# Editing a nanobody against a predicted 3'-5' exonuclease domain

The target, a predicted PolB-like 3'-5' exonuclease domain from the Bacteroidota/Chlorobiota group: MELSDGSTVHYSSETTMLINFWKLLEQNRSLTLVSFNGRNFHAPWLMLRSAVLGIRPSRNLMEGTKFNYPNHIDLLDKLTFYQPSQQGATRRFNFDFYTKAFGIVSPKQAGVDGSMVGVLFSEGRLEDIAAYCLRDVAATWQLYEVWERLLR

The starting nanobody: QVQLQESGGGLVQAGSSLRLACAATGSVSSPVKYGWYRQAPGKQRGMVAIIKLDGRKRYADSVKGRFTISRDNAKNTVYLQMNSLKPEDTATYYCHARTALGGFSLVLVGEYWGQGTQVTVSS

A model of the two together, with the target as the first chain:
């Protein structure tokens, strides 16, 4: 981006990604978010982190109530049937549990999980971090397809 | 916003062939699934054929062996080749597309429908 005085404004890669995310949602108002536990983490984080960076969200990702919310399918809620104890859900009923139960390749099957990202970054293993992120999205998608086909 | 534009419908005689096309515009990635659906007067809209991004296909029993679904991912276009058309194939044919895009450990899912194209098969 070039300013009127000839200077250039640079965006961090995070800032650019968030701007493009909100632009995508603004241009495609019918999009539904699919996540695992995203109403407790990803959705509020996207809202608050964007605000910290001076980026206005184009949609309220936390619209609605705990049991009735639009434009978002949180697979943790769906696969636990909104059970009262899911806020303190046991480590047994996490993403890894459900992906394994349905025979889905999990982010951890290549020997890398989210707790390792800091270590892999310090070792300069950016390809392993990128591969983990892609598997995470792919596993979420496959879990959504199973839920939609069998349980929706 | 993704938009779907159907083409290729019309009036034909039984035994004829038609090729429907549906172009998807406004998508940042190829749809993960396309489908053709049809609705005849007095009937509910029903699946005719679907094709996934990986090429897997599924057909309604009434059209197997006569209809072929295919996709051109470079053009974001899905096709329905309809051979050996019968009067019972007469319907409005609708294109359906599903998009899925990953980011921030989320998947963004879109569902889109075309306005429909009429196919009429006379005896």
């Amino acid at each position: 981006m070039e300013l009127s005085d000839g200077s250039t404004v640079h965006y961090s890669s995070e800032t650019t990604m968030l701007i493009n995310f909100w632009k995508l949602l603004e241009q495609n108002r019918s999009l539904t978010l699919v996540s695992f536990n995203g109403r407790n983490f990803h959705a509020p984080w996207l809202m608050l982190r964007s605000a910290v960076l001076g980026i206005r969200p184009s949609r309220n990702l936390m619209e609605g109530t705990k049991f009735n919310y639009p434009n978002h399918i949180d697979l943790l809620d769906k696969l636990t049937f909104y059970q009262p104890s899911q806020q303190g859900a046991t480590r047994r009923f996490n993403f890894d549990f459900y992906t394994k139960a349905f025979g889905i390749v999990s982010p951890k099957q290549a020997g890398v999980d989210g707790s390792m990202v800091g270590v892999l970054f310090s070792e300069g293993r950016l390809e392993d971090i990128a591969a983990y992120c892609l598997r995470d999205v792919a596993a979420t998608w496959q879990l959504y397809e199973v839920w939609e086909r069998l349980l929706r | 916003q993704v938009q779907l534009q159907e083409s290729g419908g019309g009036l034909v005689q039984a035994g004829s062939s038609l090729r429907l096309a549906c172009a998807a515009t406004g998508s940042v990635s190829s749809p993960v699934k396309y489908g053709w659906y049809r609705q005849a007067p007095g009937k509910q809209r029903g699946m005719v054929a679907i094709i996934k991004l990986d090429g897997r296909k599924r057909y309604a029993d009434s059209v197997k062996g006569r209809f072929t679904i295919s996709r051109d991912n470079a053009k974001n276009t899905v096709y329905l080749q309809m051979n050996s058309l019968k009067p019972e194939d007469t319907a409005t044919y609708y294109c359906h597309a599903r998009t899925a895009l990953g980011g921030f450990s989320l998947v963004l899912v879109g569902e889109y429908w075309g306005q429909g194209t009429q196919v009429t098969v006379s005896s």

The site comprised a target strand, Thr32 to Ser35, and neighboring helices carrying Phe21, His42 and Trp141. The nanobody's CDR3 paired with that strand through the backbones of Val107 and Val109. Numbering is sequential along each chain, and edits always refer to the binder. All complexes were modeled, so structures and binding outcomes alike are predictions rather than measurements.

Each design was built from and compared with the reference, meaning the best design so far, initially the starting nanobody.

## CDR3 along the target strand

Leu108Ser + Gly110Ile gave a poorer predicted binder. Leu108 had nestled among the target's Phe21, Leu24, Leu25, Leu31 and Leu33, whereas serine kept only Leu31. Ile110 reached Leu24, Asn28 and Leu31 in a shifted pose, apparently without making up for the lost hydrophobic packing.

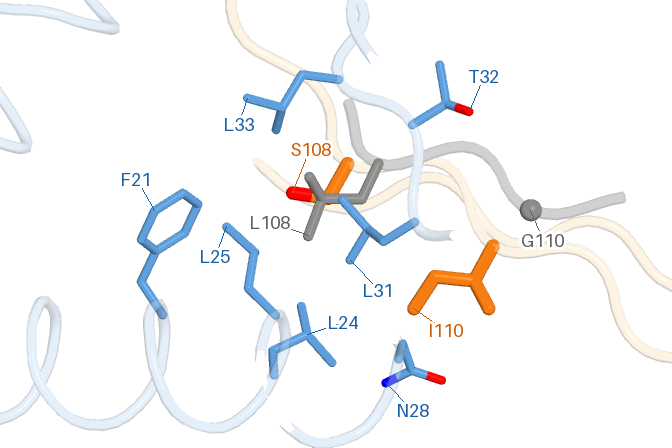
Leu108Ser + Gly110Ile near target Phe21, Leu24 and Leu31, with old side chains gray, new ones orange and target residues blue. The close-ups each come from a single predicted structure, whose polar contacts are dashed; the text counts only contacts that most of the models share.

Phe104His + Leu108Trp was far less likely to bind, by the model, and could not be placed reliably. Phe104 had lain against target Met17, Leu18, Phe21, Trp45 and Leu46. Histidine may have been too polar there, or tryptophan too bulky at 108.

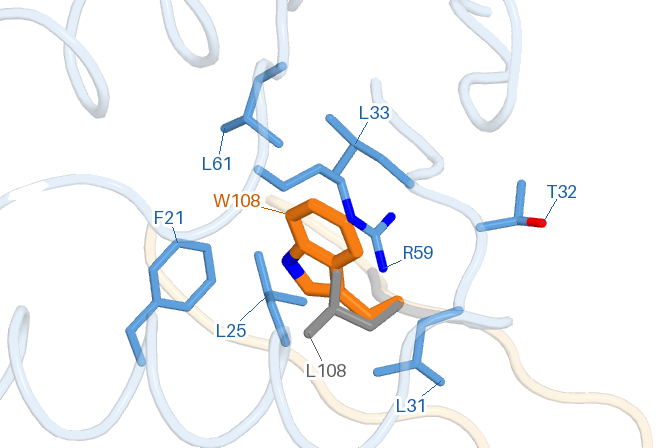
Leu108Trp beside target Phe21, Leu25 and Leu33.

Arg98Glu + Val107Thr left the prediction about the same. Position 98 traded its salt bridge with target Glu148 for a nearby like charge and a hydrogen bond to Trp141. Thr107 lost Trp141 but, being beta-branched like valine, plausibly suited the retained backbone pairing with target Val34.

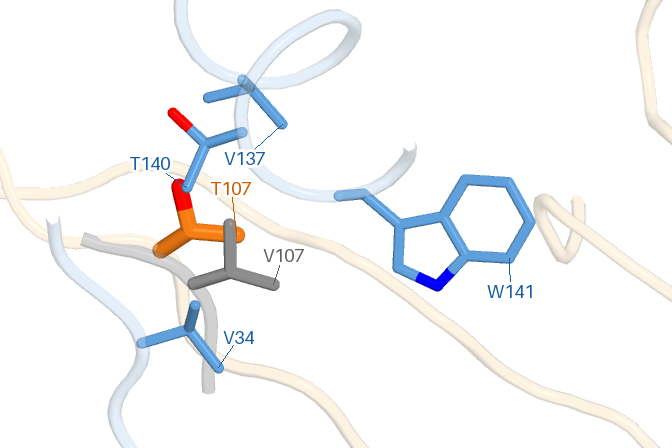
Val107Thr beside target Val34, Thr140 and Trp141.

With Val107Ile + Val109Ile, predicted binding hardly changed. Both backbone bonds survived, and the larger side chains reached target Val137 and Tyr144, respectively, without evident benefit.

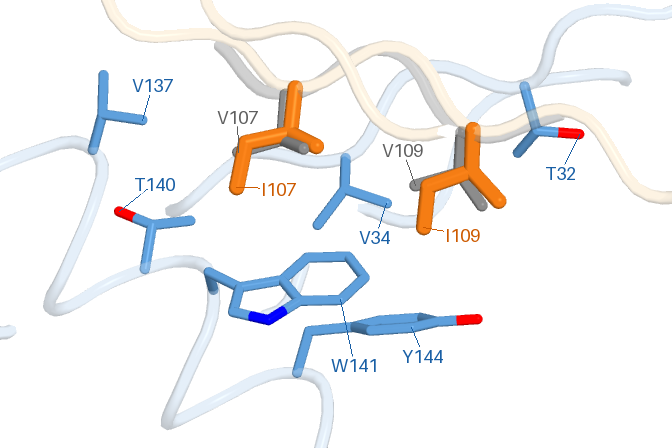
Val107Ile + Val109Ile among target Val34, Val137, Trp141 and Tyr144.

Leu101Arg + Val109Gly produced a much poorer predicted binder, with no dependable pose. Leu101 had only grazed target Leu24, while Val109 had bonded to Thr32 and rested against Val34 and Trp141. Glycine removes that side chain and favors strands poorly, making it the likelier culprit, though it was not tested alone.

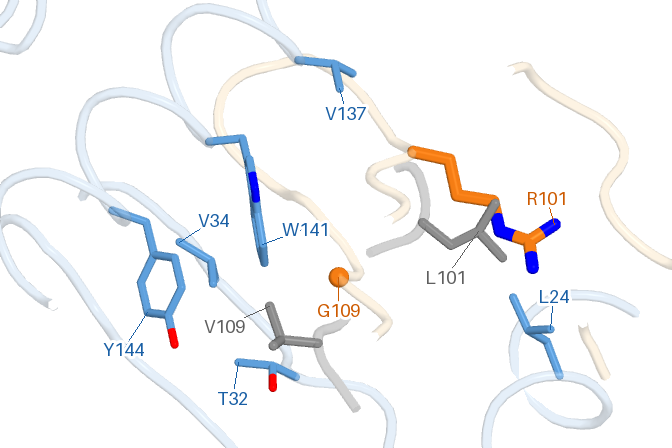
Leu101Arg + Val109Gly with target Leu24, Val34 and Trp141.

## The loop tip and its surroundings

Phe104Gly + Val107Leu made binding less likely, by the model. Leu107 added side-chain contact with target Val34 and Val137, but Gly104 merely brushed Asp136 and Val137, and the pose moved. Losing the ring probably outweighed the added packing.

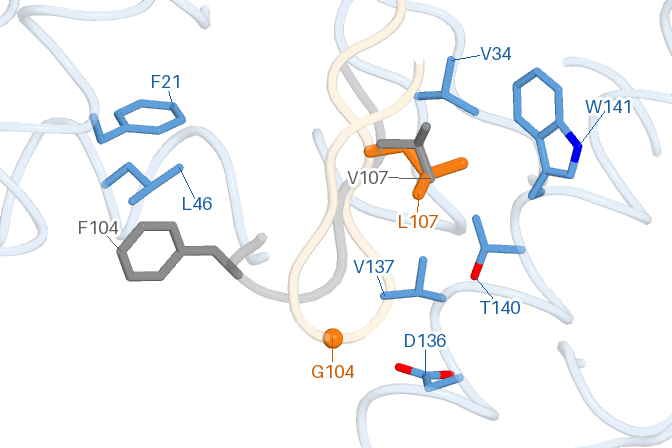
Phe104Gly + Val107Leu with target Phe21, Val34, Leu46 and Trp141.

Val28Tyr + Arg98Asn was about as likely to bind as the reference, by the model. Tyr28 in CDR1 only skimmed target Leu24, and Asn98 kept Trp141 while losing the Glu148 salt bridge. A new bridge from binder Lys33 to target Glu145 may have compensated.

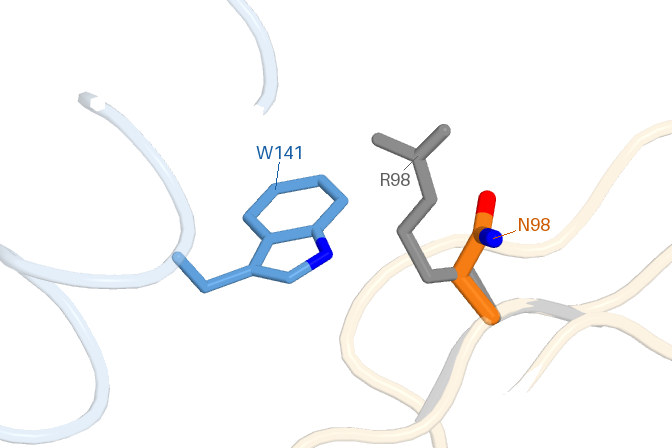
Arg98Asn beside target Trp141, with the old binder laid onto the new pose.

Ser105Arg + Val109Leu made no clear difference to the prediction. Ser105 had contacted target His42 and Asp136; arginine reached Phe36 and Phe95 and paired its backbone with Phe36. Leu109 added target Tyr144. Meanwhile, binder Phe104 left Met17, Leu18 and Phe21, perhaps canceling these gains.

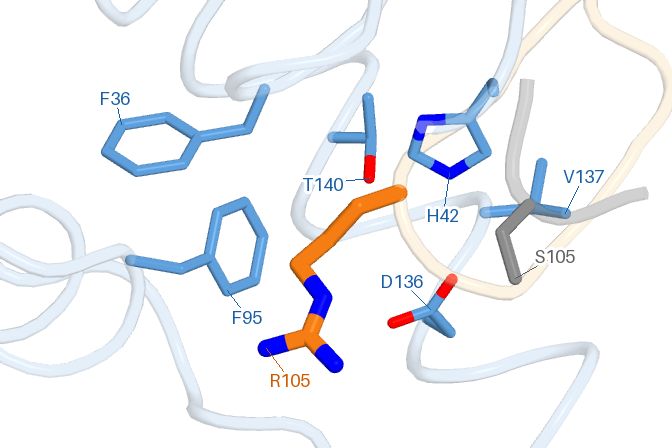
Ser105Arg among target Phe36, His42, Phe95 and Asp136.

Phe104Ile + Leu108His was a far poorer predicted binder. No trustworthy pose emerged, but replacing the ring at 104 while putting a polar group in Leu108's greasy patch plausibly disturbed both anchors.

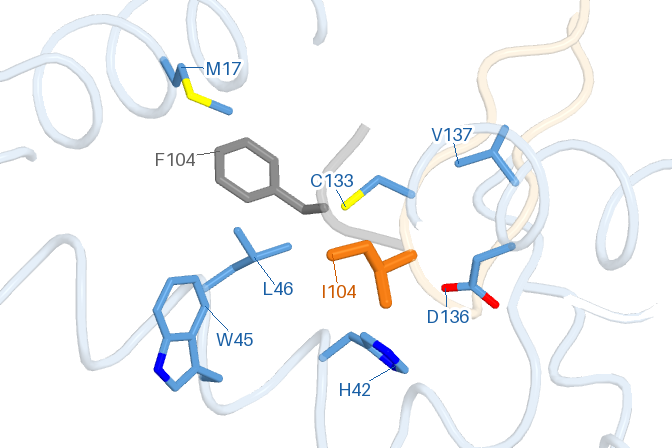
Phe104Ile near target Met17, Trp45 and Leu46, with the variant laid onto the earlier design's pose.

## The strand's flanks, from His42 to Tyr144

For Arg98Lys + Val109Asn, the model found binding far less likely and settled on no reliable placement. Lysine preserved the charge at 98, where other replacements had been tolerated, so suspicion fell on the short, polar asparagine replacing valine beside target Val34 and Trp141.

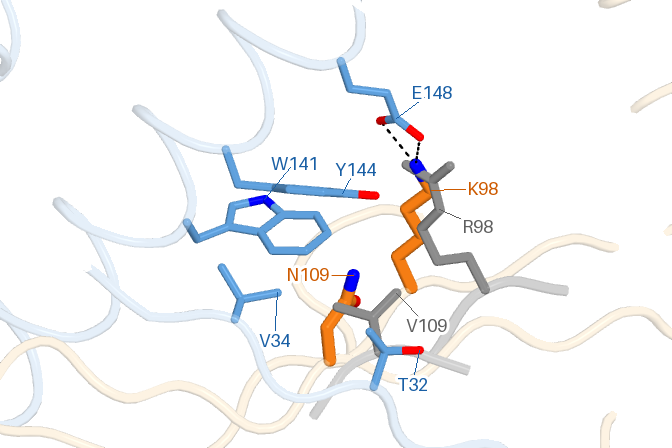
Arg98Lys + Val109Asn near target Val34, Trp141 and Glu148.

Leu106Met + Val109Lys gave a better predicted binder and became the reference. Flexible Met106 kept target Ser35 and His42 and added Leu33. Lys109 retained valine's contacts and reached Tyr144, presumably using its long hydrocarbon stem. Similar contacts had appeared in neutral designs, so they did not fully explain the gain, and neither edit could be credited alone.

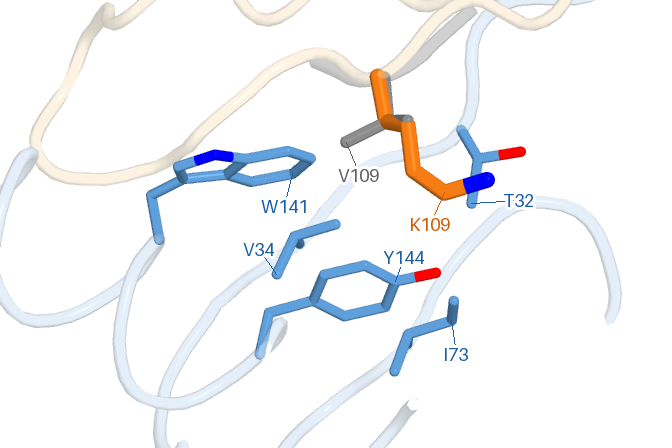
Val109Lys beside target Val34, Trp141 and Tyr144.

Met106Glu + Lys109Val was far less likely to bind than this new reference, by the model. Glu106 lost target His42, and the restored valine lost Tyr144. A carboxylate may have been costly to bury where leucine and methionine had fitted.

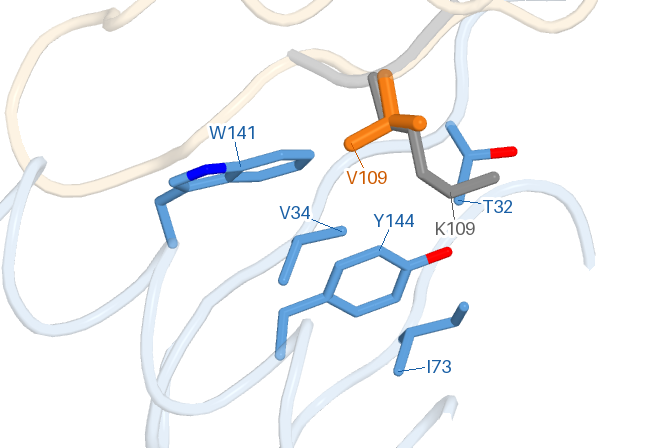
Lys109Val beside target Val34, Trp141 and Tyr144.

Met106Leu + Val107Gln yielded a much poorer predicted binder whose pose was uncertain. Leucine had served at 106 originally, which pointed toward glutamine, longer and more polar than the valine that had sat against target Thr140 and Trp141.

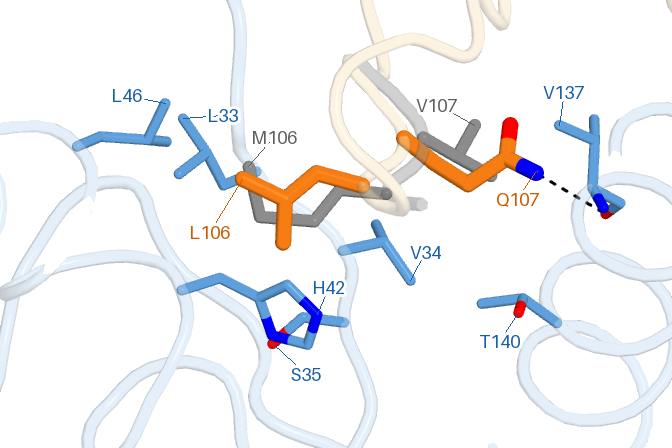
Met106Leu + Val107Gln with target Val34, Ser35, His42 and Thr140.

## The helices around CDR3

After Phe104Gly + Lys109Leu, binding was far less likely, by the model. Leu109 preserved lysine's contacts, but position 104 exchanged its hydrophobic packing for a backbone hydrogen bond to target Thr140 as the pose shifted, apparently a bad trade.

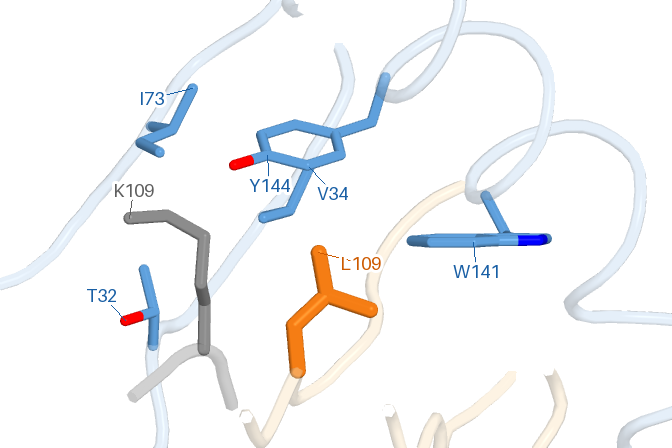
Lys109Leu near target Val34, Trp141 and Tyr144.

Phe104Gly + Lys109Ile was a poorer predicted binder, again with a displaced pose and Gly104 bonded to target Thr140. The drop was smaller than with leucine, although position 109 touched the same residues. Isoleucine's preference for strands may account for the difference.

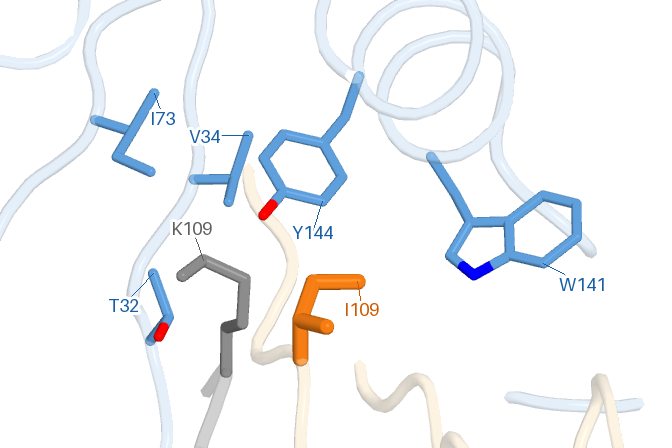
Lys109Ile near target Val34, Trp141 and Tyr144.

Gly103Phe + Ser105Gly was more likely to bind, by the model, and was carried forward as the reference. Gly103 had scarcely met the target, whereas Phe103 took over Met17 and Phe21 from Phe104 and also touched Leu46. Phe104 now lay against target Phe41, His42, Trp45 and Leu46, so adjacent rings shared the hydrophobic surface. Gly105 gave up the hydrogen bond to target Asp136 but may have helped the loop turn; the edits were not tested separately.

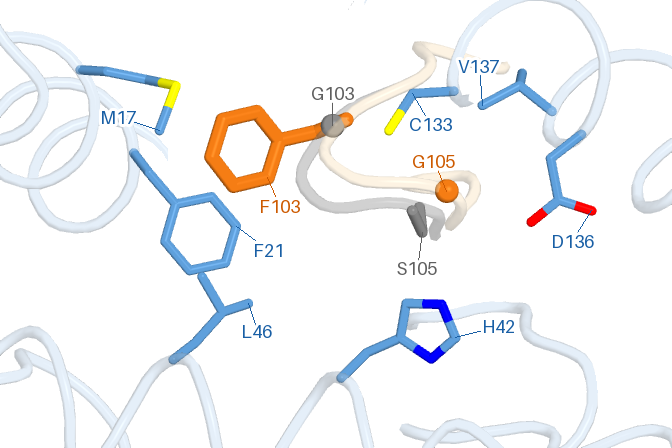
Gly103Phe + Ser105Gly among target Met17, Phe21, Leu46 and Asp136.

Val107Ile + Gly110Gln came out about level in predicted binding and was not kept. Ile107 spread from target Trp141 onto Val34, Val137 and Thr140. Gln110 hydrogen-bonded to Asn28 and leaned on Leu31, which glycine had only grazed. Again, extra contact brought no clear advantage.

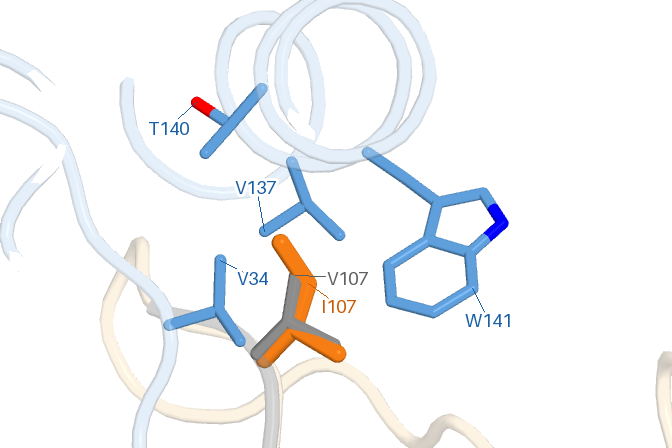
Val107Ile among target Val34, Val137, Thr140 and Trp141.

Arg98Glu + Phe104Gly resulted in a poorer predicted binder. Glu98 lost target Trp141 and faced Glu148 with a like charge, while Gly104 made no lasting contact. Since Arg98Glu had been tolerated earlier, the ring at 104 probably still mattered even with Phe103 present.

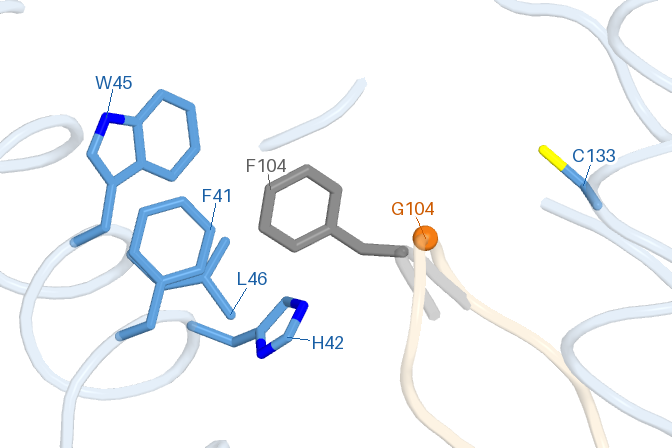
Phe104Gly beside target Phe41, His42, Trp45 and Leu46.

## The whole interface

The best design carried Gly103Phe + Ser105Gly + Leu106Met + Val109Lys. It was a far better predicted binder than the start, although its interface was modeled with only moderate confidence.

Its sequence: QVQLQESGGGLVQAGSSLRLACAATGSVSSPVKYGWYRQAPGKQRGMVAIIKLDGRKRYADSVKGRFTISRDNAKNTVYLQMNSLKPEDTATYYCHARTALGFFGMVLKGEYWGQGTQVTVSS

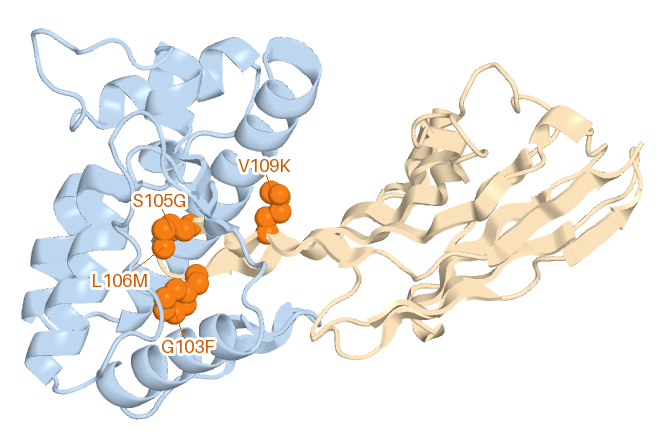
The final complex, with the target pale blue, the binder pale orange and side chains that differ from the start as orange spheres.

The predictions favored a CDR3 that paired its backbone at 107 and 109 with the target strand and covered the hydrophobic surfaces on either side. That meant aromatic rings at 103 and 104, accompanied by glycine at 105, a flexible nonpolar residue such as methionine at 106, and leucine at 108. Position 107 suited beta-branched valine, isoleucine or threonine. Position 109 needed enough hydrocarbon to lie against target Val34 and Trp141, which lysine supplied. The salt bridge from binder Arg98 appeared dispensable.

Because edits came in pairs, individual blame remained an inference, but the predictions argued against removing the ring at 104, glutamate at 106, glutamine at 107, polar or very bulky residues at 108, and glycine or asparagine at 109.